# Mutating a minibinder against D,D-heptose 1,7-bisphosphate phosphatase

The target, D,D-heptose 1,7-bisphosphate phosphatase from Bacteroidota: MNKALFLDRDGVINHDRGDIFTNEDFIFNEEIFDICREYSDNGFLIIVITNQARIAKGIYTEEDFLKLTSWMIEQFRNRGIIISKVFYCPHHPDFTGPCSCRKPEPGMLLRAINEFDLDITECVLFGDKETDLEAGRKAGIPEKNLHYYKAGQTGEMFSKVKD

The starting 80-residue binder: MKKLSAKEMLEKAIEIAKELEKKYGGLNIYKGSKGEPLFFLRIPYNPDLVKEAVERARESPFIEVIAQSEDAVLIVVRRQ

Modelled complex:
């Protein structure tokens, strides 16, 4: 069985700045690369779990998301970090009806567990909202492995140093 | 083992992208950060197709699964 580090995107990988459509809008929390490298070096798969309700709202398209995500994955790869998969929820109850994948529902985590044969008791989750932690909890991640992530006060400063 | 040239790598990526488009549909072409073509495909949800796409990506360095939802798998084909 395998083990994974689960990451939210907005507020964990990148600054949560409202509508992020292109790589120009996307500012990394630079410390995330060192965190991911440490976990990867210890045998963790890196898996991203992200709600993308703006797709449901029609504010941005799956093609926009695909382009941005492809670019993001390449930035991790350029730093020696492999993202095993990105799971996204393109839904919102008011626009597309109910679903099982929008956090705090655990659907995306449950799919990752099945696909990657994960031992959930060895998995770790970083999120910046209670809905992230609750999705992890519902999926069976131990409370000691659920981390409320708060990027440094000067995440932009870390980004300037690393590019 | 024979190493492919950059031109041969691109020709292989194009061949694979055309094959996948014929099977799954949904091909769009974008420019990567170095001006290279990226062949993006959206595969509508089907458990058997998702498993097949993941297996093909594992077996081919030209194919990468980028993201997945309940509704679709998003993949890219690119030269190495």
């Amino acid at each position: 069985m395998n083990k994974a580090l689960f990451l939210d995107r907005d507020g964990v990988i990148n600054h949560d700045r409202g509508d992020i459509f292109t790589n120009e809008d996307f500012i990394f929390n630079e410390e995330i690369f060192d965190i991911c490298r440490e976990y990867s070096d210890n045998g963790f798969l890196i898996i991203v779990i992200t709600n993308q309700a703006r797709i449901a709202k029609g504010i941005y398209t799956e093609e926009d998301f695909l382009k941005l995500t492809s670019w993001m994955i390449e930035q991790f790869r350029n730093r020696g970090i492999i993202i095993s998969k990105v799971f996204y929820c393109p839904h919102h109850p008011d626009f597309t009806g109910p679903c099982s994948c929008r956090k705090p529902e655990p659907g995306m985590l449950l799919r990752a567990i099945n696909e990657f044969d994960l031992d959930i008791t060895e998995c770790v989750l970083f999120g910046d909202k209670e809905t992230d932690l609750e999705a992890g909890r519902k999926a069976g991640i131990p409370e000691k492995n659920l981390h409320y992530y708060k990027a440094g006060q000067t995440g932009e400063m870390f980004s300037k140093v690393k590019d | 083992m024979k190493k492919l040239s950059a031109k041969e790598m691109l020709e292989k990526a194009i061949e694979i992208a055309k094959e996948l488009e014929k099977k799954y549909g949904g091909l769009n072409i974008y420019k990567g950060s170095k001006g290279e073509p990226l062949f993006f495909l959206r595969i509508p949800y089907n458990p058997d197709l998702v498993k097949e796409a993941v297996e093909r990506a594992r077996e081919s360095p030209f194919i990468e699964v980028i993201a997945q939802s309940e509704d679709a798998v998003l993949i890219v084909v690119r030269r190495q």

The site includes a target helix bearing E62, E63, L66, K67, S70 and I73, a strand from V86 to Y88, and loops bearing K85, P90, H91, S100 and C101. The binder lays its third strand alongside the target strand, backbone to backbone, while its other strands meet the helix.

The structures and binding outcomes here are all predictions, with no affinity measurements behind them. Each mutant is compared with the parent sequence, the best design up to that point.

## Q68E

Binder Q68, in the third strand, hydrogen-bonds to target K85, rests against F87 and pairs its backbone with V86 and Y88. Imagine a binder differing only by Q68E. How would its affinity compare?

Its predicted affinity is higher. Glutamate keeps the backbone pairing and forms salt bridges with target K85 and R111. Attraction to these basic residues probably outweighs repulsion from nearby target E115. This mutant becomes the parent sequence.

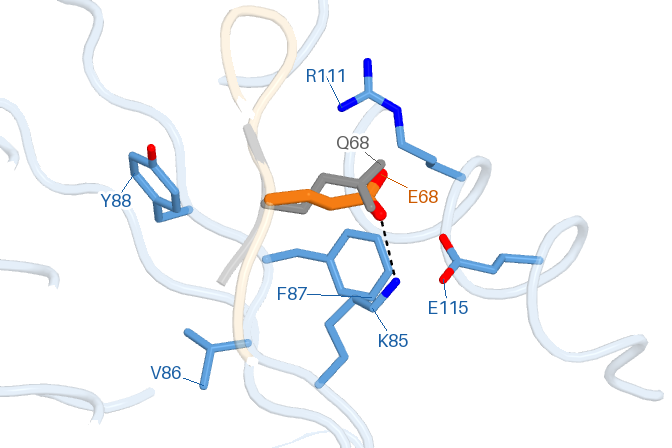
Q68E beside target K85, F87, R111 and E115, with the old side chain gray, the new one orange and target residues blue. The close-ups each come from a single predicted structure, whose polar contacts are dashed; some don't hold up in repeat predictions, and the text doesn't count them.

## R79K

Binder R79, in the C-terminal tail, has no lasting contact with the target. How would R79K change the interaction?

It is predicted to weaken it, so the mutation is dropped. Lysine finds no partner either. Elsewhere, binder I66 loses a backbone hydrogen bond to target V86, though nothing at position 79 explains why.

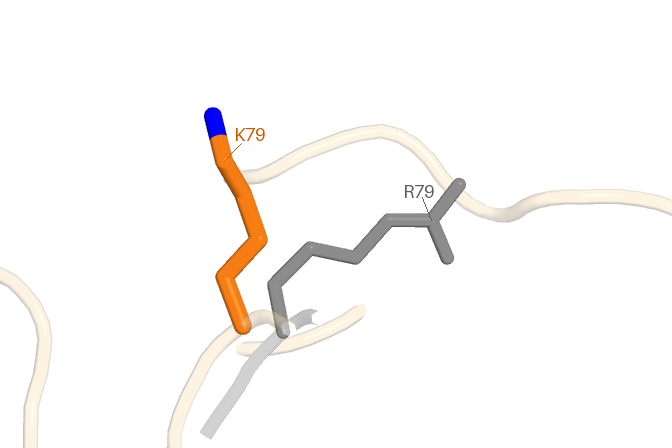
R79K, with no target residue near enough to draw.

## S69T

Binder S69 ends the third strand against target Y88 and P90, its backbone hydrogen-bonded to R111. Is S69T a stronger binder, a weaker one or no different?

The prediction is a much weaker binder, and serine stays. Threonine gains a hydrogen bond to the backbone of target Y88 but leaves P90, while binder I66 loses touch with target L66 and S70. The extra methyl group may keep the strand from settling into a tight space.

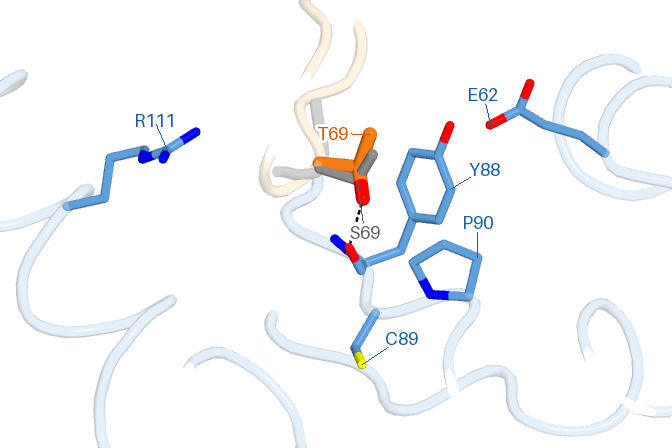
S69T near target Y88, P90 and R111.

## D71S

Binder D71, in the loop after that strand, hydrogen-bonds to target H91. Does D71S hold the target more tightly?

Seemingly not: its modelled grip loosens, and aspartate stays. Serine makes no lasting contact, probably because this shorter, neutral side chain is a poorer partner for the histidine.

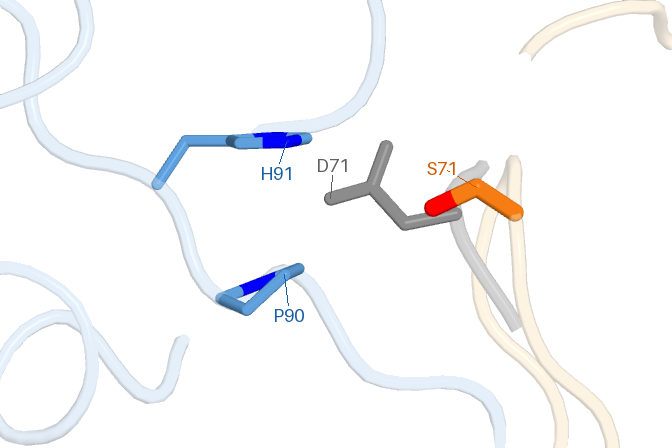
D71S beside target P90 and H91.

## I66F/E70P

Binder I66 sits against L66, S70 and I73 of the target helix and bonds to V86 through its backbone. Binder E70, in the loop, touches target H91 and C101 and hydrogen-bonds to S100. Should we expect I66F/E70P to improve the binder?

No, expect a steep decline, and the parent sequence stands. The mutant cannot be placed reliably on the target. Phenylalanine may crowd the helix, or proline may distort the loop while removing a polar contact; the two effects cannot be separated.

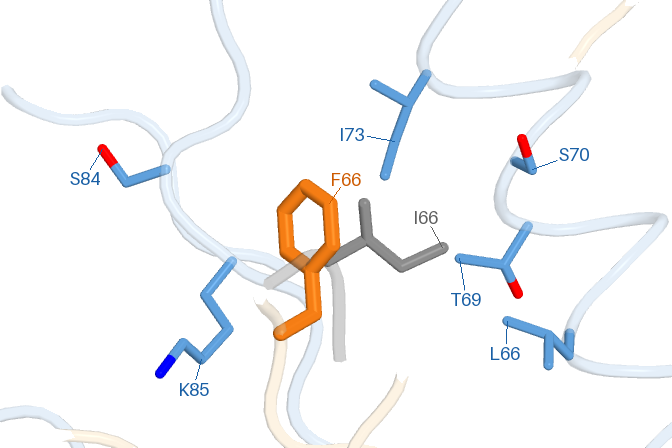
I66F overlaid on the parent's pose, near target L66, S70 and I73.

## R78K/R79K

Binder R78 forms a salt bridge with target E74 but also lies near the like-charged R77. Binder R79 has no regular partner. Imagine a version with lysine at both positions. How would its affinity compare?

Its computed affinity is higher, making it the new parent sequence. K78 leaves the interface, while K79 takes over the bridge to target E74 and rests against R77. Binder L38 also gains contact with target K67 and S70, and binder F40 with target E62.

The tail may now reach the acid with less repulsion. R79K alone was unfavorable, so the gain seems to need R78K, either by itself or in combination.

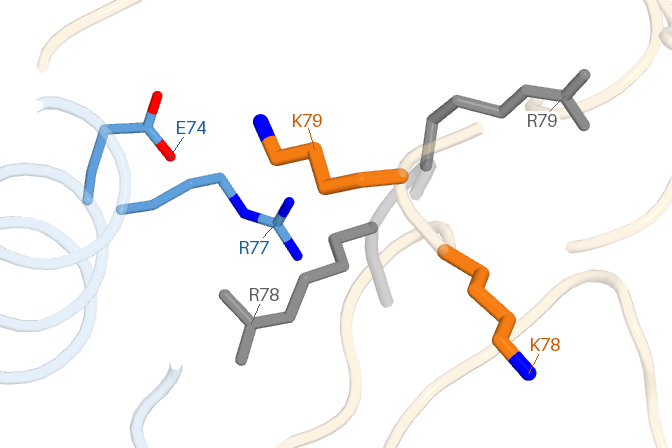
R78K/R79K near target E74 and R77, with the parent overlaid on the new pose.

## S69Y

Binder S69 still nestles against target Y88 and P90. How would S69Y change the interaction?

It is predicted to weaken it greatly, and no dependable binding arrangement emerges. Together with the threonine result, this suggests there is little room for anything larger than serine, which is retained.

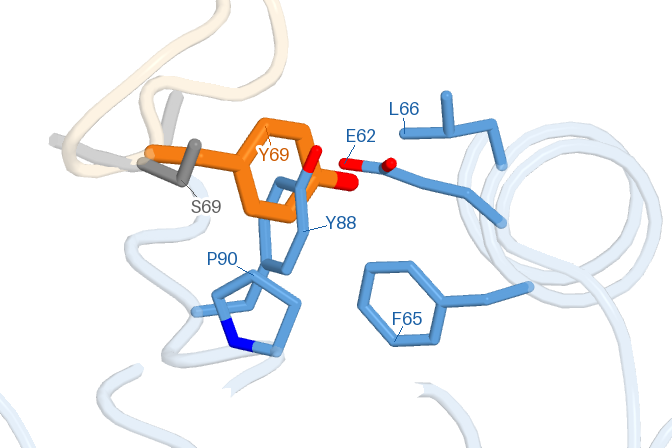
S69Y overlaid on the parent's pose, near target L66, Y88 and P90.

## G26N/A57E

Binder G26 lies in a loop and A57 in the second helix, and neither keeps contact with the target. Does G26N/A57E make a stronger binder, a weaker one or no difference?

It makes a weaker one by prediction and is set aside. Neither new residue engages the target, but binder R58 loses its salt bridge to target E115. A glutamate next door might compete for that arginine, although the pair leaves the cause open.

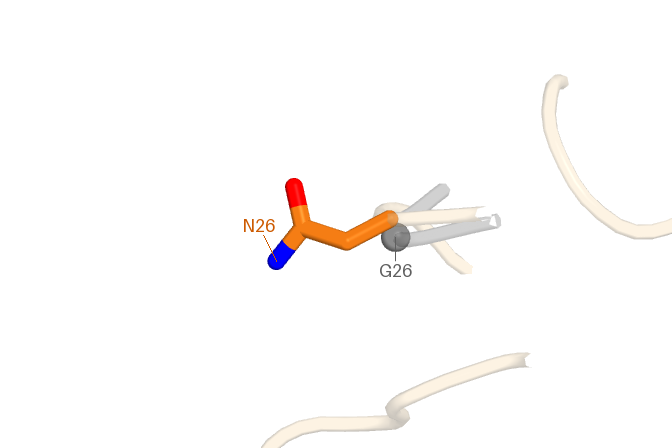
G26N, with no target residue in range.

## I14E/A57E

Binder I14, in the first helix, is out of contact with the target, like A57. Does I14E/A57E hold on more tightly?

Apparently not: the predicted grip loosens, so neither mutation is kept. The glutamates find no target partners, yet the binder shifts, taking its L38 away from target K67 and S70. Replacing a hydrophobic residue with a charge may disturb the binder's own fold.

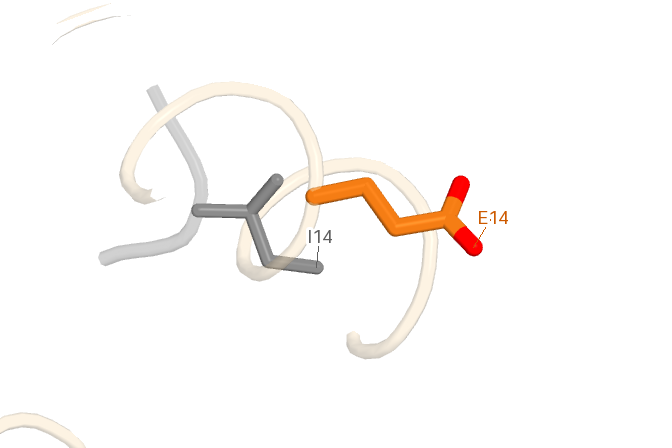
I14E, with no target residue close enough to show.

## G26N

This mutant changes only binder G26, the loop glycine away from the interface. Should we expect G26N to improve the binder?

No, a large decline is expected, and glycine stays. Asparagine makes no contact, while binder L38 and F40 lose the contacts they gained with the tail lysines. The loop may need a backbone shape that glycine adopts most easily. The decline was smaller with A57E present, which the contacts do not explain.

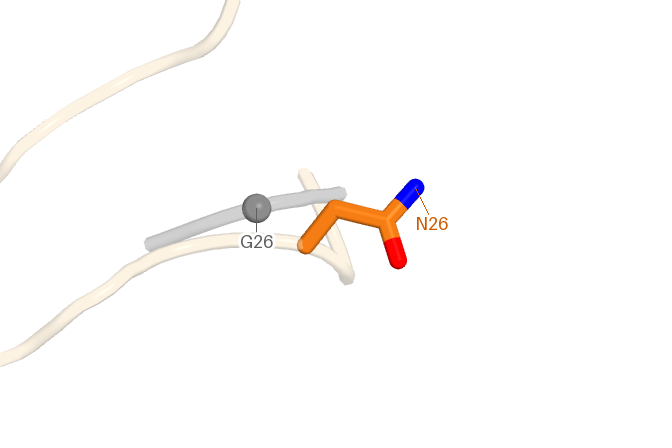
G26N, shown without any nearby target residue.

## R58M

Binder R58, in the second helix, forms a salt bridge with target E115 and hydrogen-bonds to its backbone. Imagine a version differing only by R58M. How would its affinity compare?

Its predicted affinity is far lower, so arginine remains. Methionine is long but uncharged, and it replaces neither interaction. The arginine probably anchors this helix to the target.

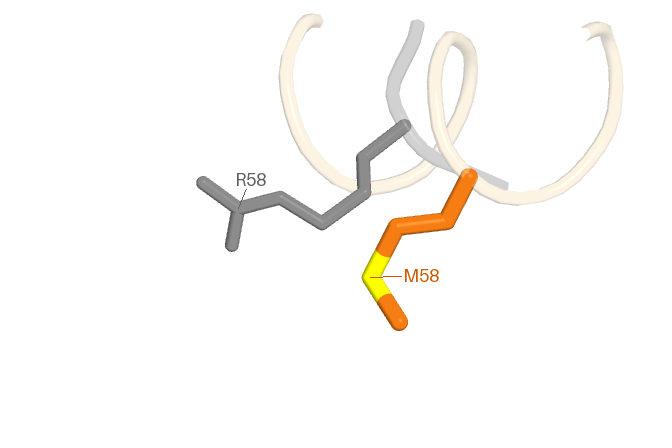
R58M, with the parent overlaid on the new pose and no target residue near enough to draw.

## Y30L/S33A

Binder Y30, in the first strand, leans on target E63, and loop residue S33 just grazes target W71. How would Y30L/S33A change the interaction?

The prediction is that it would weaken it sharply, and the pair is discarded. Leucine touches target E63 and K67, alanine has no lasting contact, and the binder shifts. Losing the broad aromatic ring may change how the sheet sits on the helix, but S33A could also contribute.

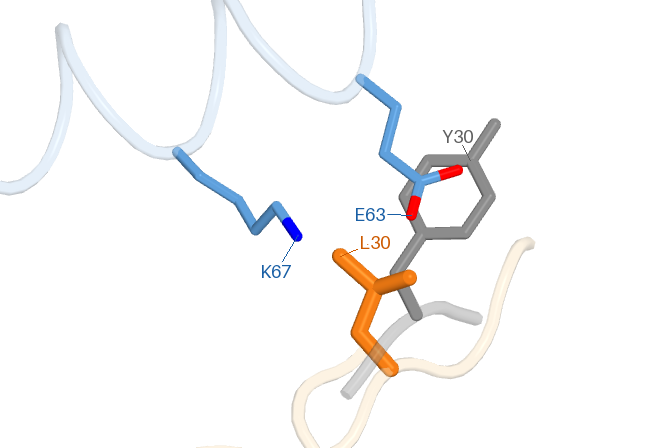
Y30L near target E63 and K67, with the parent overlaid on the new pose.

## E68Q/K79R

Binder E68 bridges to target K85 and R111, and binder K79 to target E74. Both would revert to their starting residues. Is E68Q/K79R stronger, weaker or unchanged?

It is computed to bind much more weakly, leaving the parent sequence in place. Glutamine keeps the strand pairing and a hydrogen bond to target K85, but arginine disengages and the binder shifts. The lost salt bridges are the likely cause, though this mutant cannot apportion the cost.

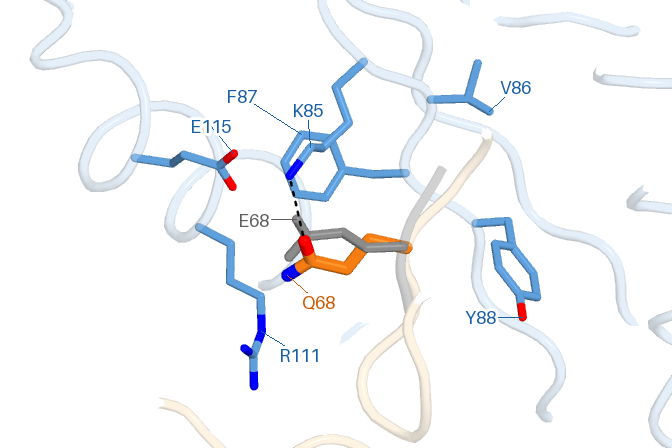
E68Q among target K85, F87, R111 and E115.

## S33E/V54I

Binder S33 brushes target W71, while binder V54, in the second helix, rests on target E115. Does S33E/V54I hold on more tightly?

Seemingly not: its predicted grip stays similar, and the parent sequence is kept. Glutamate settles against target W71, isoleucine only skims K85 and E115, and binder E70 loses contact with target S100 and C101. Gains and losses may cancel, or these contacts may matter little.

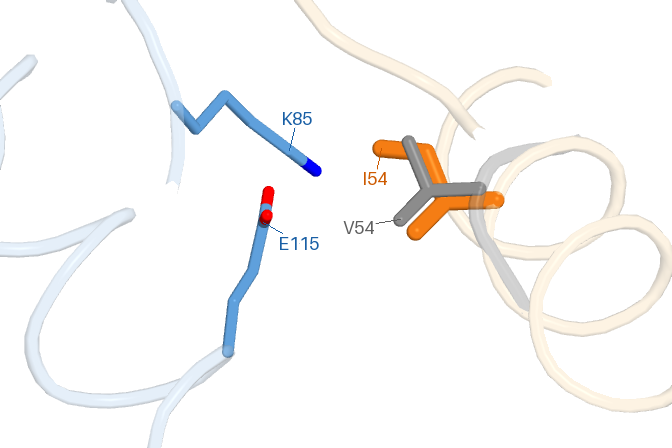
V54I near target K85 and E115.

## E68Q

Here only binder E68, the salt-bridge partner of target K85 and R111, changes. Should we expect E68Q to improve the binder?

No, expect a large decline; glutamate stays. Glutamine preserves the backbone pairing, the contact with target F87 and a hydrogen bond to K85, but loses R111. Since the two side chains are nearly the same size, the negative charge is very likely what counts.

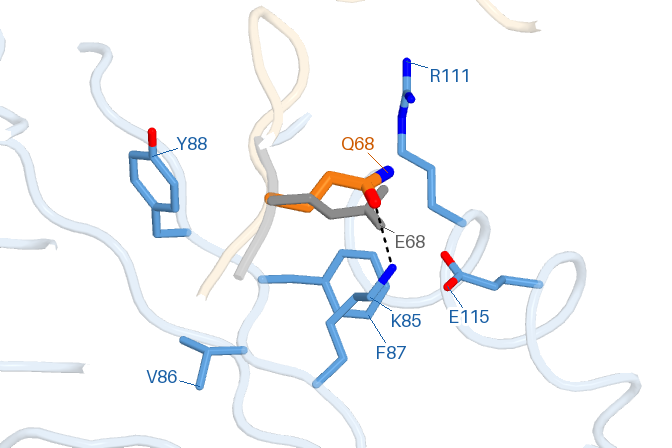
E68Q beside target K85, V86, Y88 and R111.

## K31M/E70Q

Binder K31, in the first strand, makes only glancing contact with target K67. Binder E70 lies against target H91 and C101 and hydrogen-bonds to S100. Imagine the K31M/E70Q version. How would its affinity compare?

Its modelled affinity is far lower, and it is not carried forward. Methionine is as marginal a contact as lysine, while glutamine keeps target H91 and C101 but loses S100. That bond also vanished in S33E/V54I without a net cost, so the missing charge or K31M may matter more.

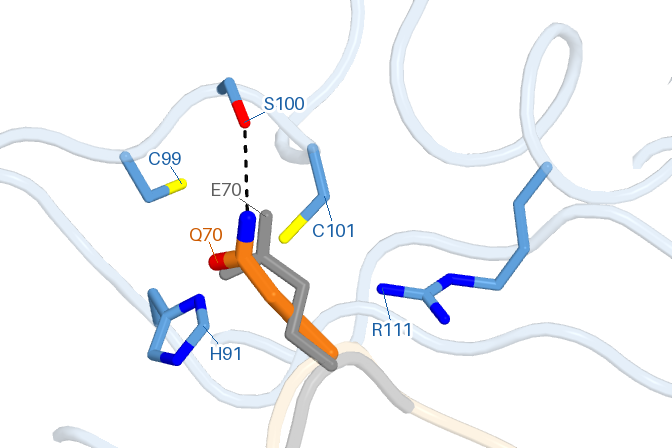
E70Q near target H91, S100 and C101.

## E70K/A72E

Binder E70 meets target H91, S100 and C101, while A72, in the fourth strand, lightly touches target E62 and Y88. How would E70K/A72E change the interaction?

It is predicted to weaken it severely, with no trustworthy placement on the target, so the parent sequence stands. Lysine reverses the loop residue's charge, and the new glutamate may repel target E62. Either could be responsible.

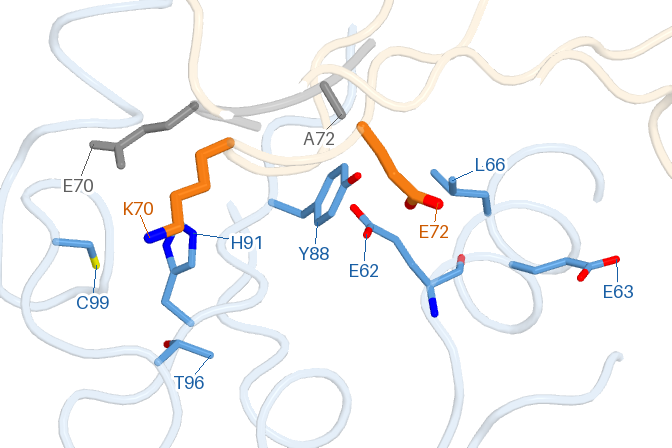
E70K/A72E overlaid on the parent's pose, near target E62, Y88 and H91.

## The resulting design

The best design carries Q68E/R78K/R79K. Its interface is modelled with confidence, and it is predicted to bind far better than the starting design.

Its sequence: MKKLSAKEMLEKAIEIAKELEKKYGGLNIYKGSKGEPLFFLRIPYNPDLVKEAVERARESPFIEVIAESEDAVLIVVKKQ

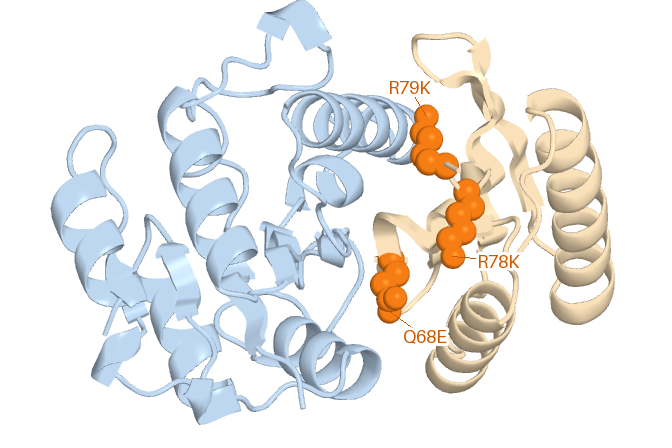
The final complex, with the target pale blue, the binder pale orange and side chains that differ from the start as orange spheres.

## What this target wants

The predictions favor a binder strand paired with target V86 and Y88, carrying glutamate at position 68 to meet target K85 and R111. They favor a small serine at 69, aspartate at 71 for target H91, and arginine at 58 for target E115. Glutamate at 70 also seems preferred, though it was only ever replaced alongside another mutation.

Against the target helix, the favored design places hydrophobic and aromatic side chains at binder positions 30, 38, 40, 66 and 74, with binder R42 bridging to target E62. Lysines at both 78 and 79 let the tail reach target E74.

The predictions argue against enlarging position 69, neutralizing 58, 68 or 71, or introducing R79K alone. They also favor keeping binder G26, which matters even without touching the target.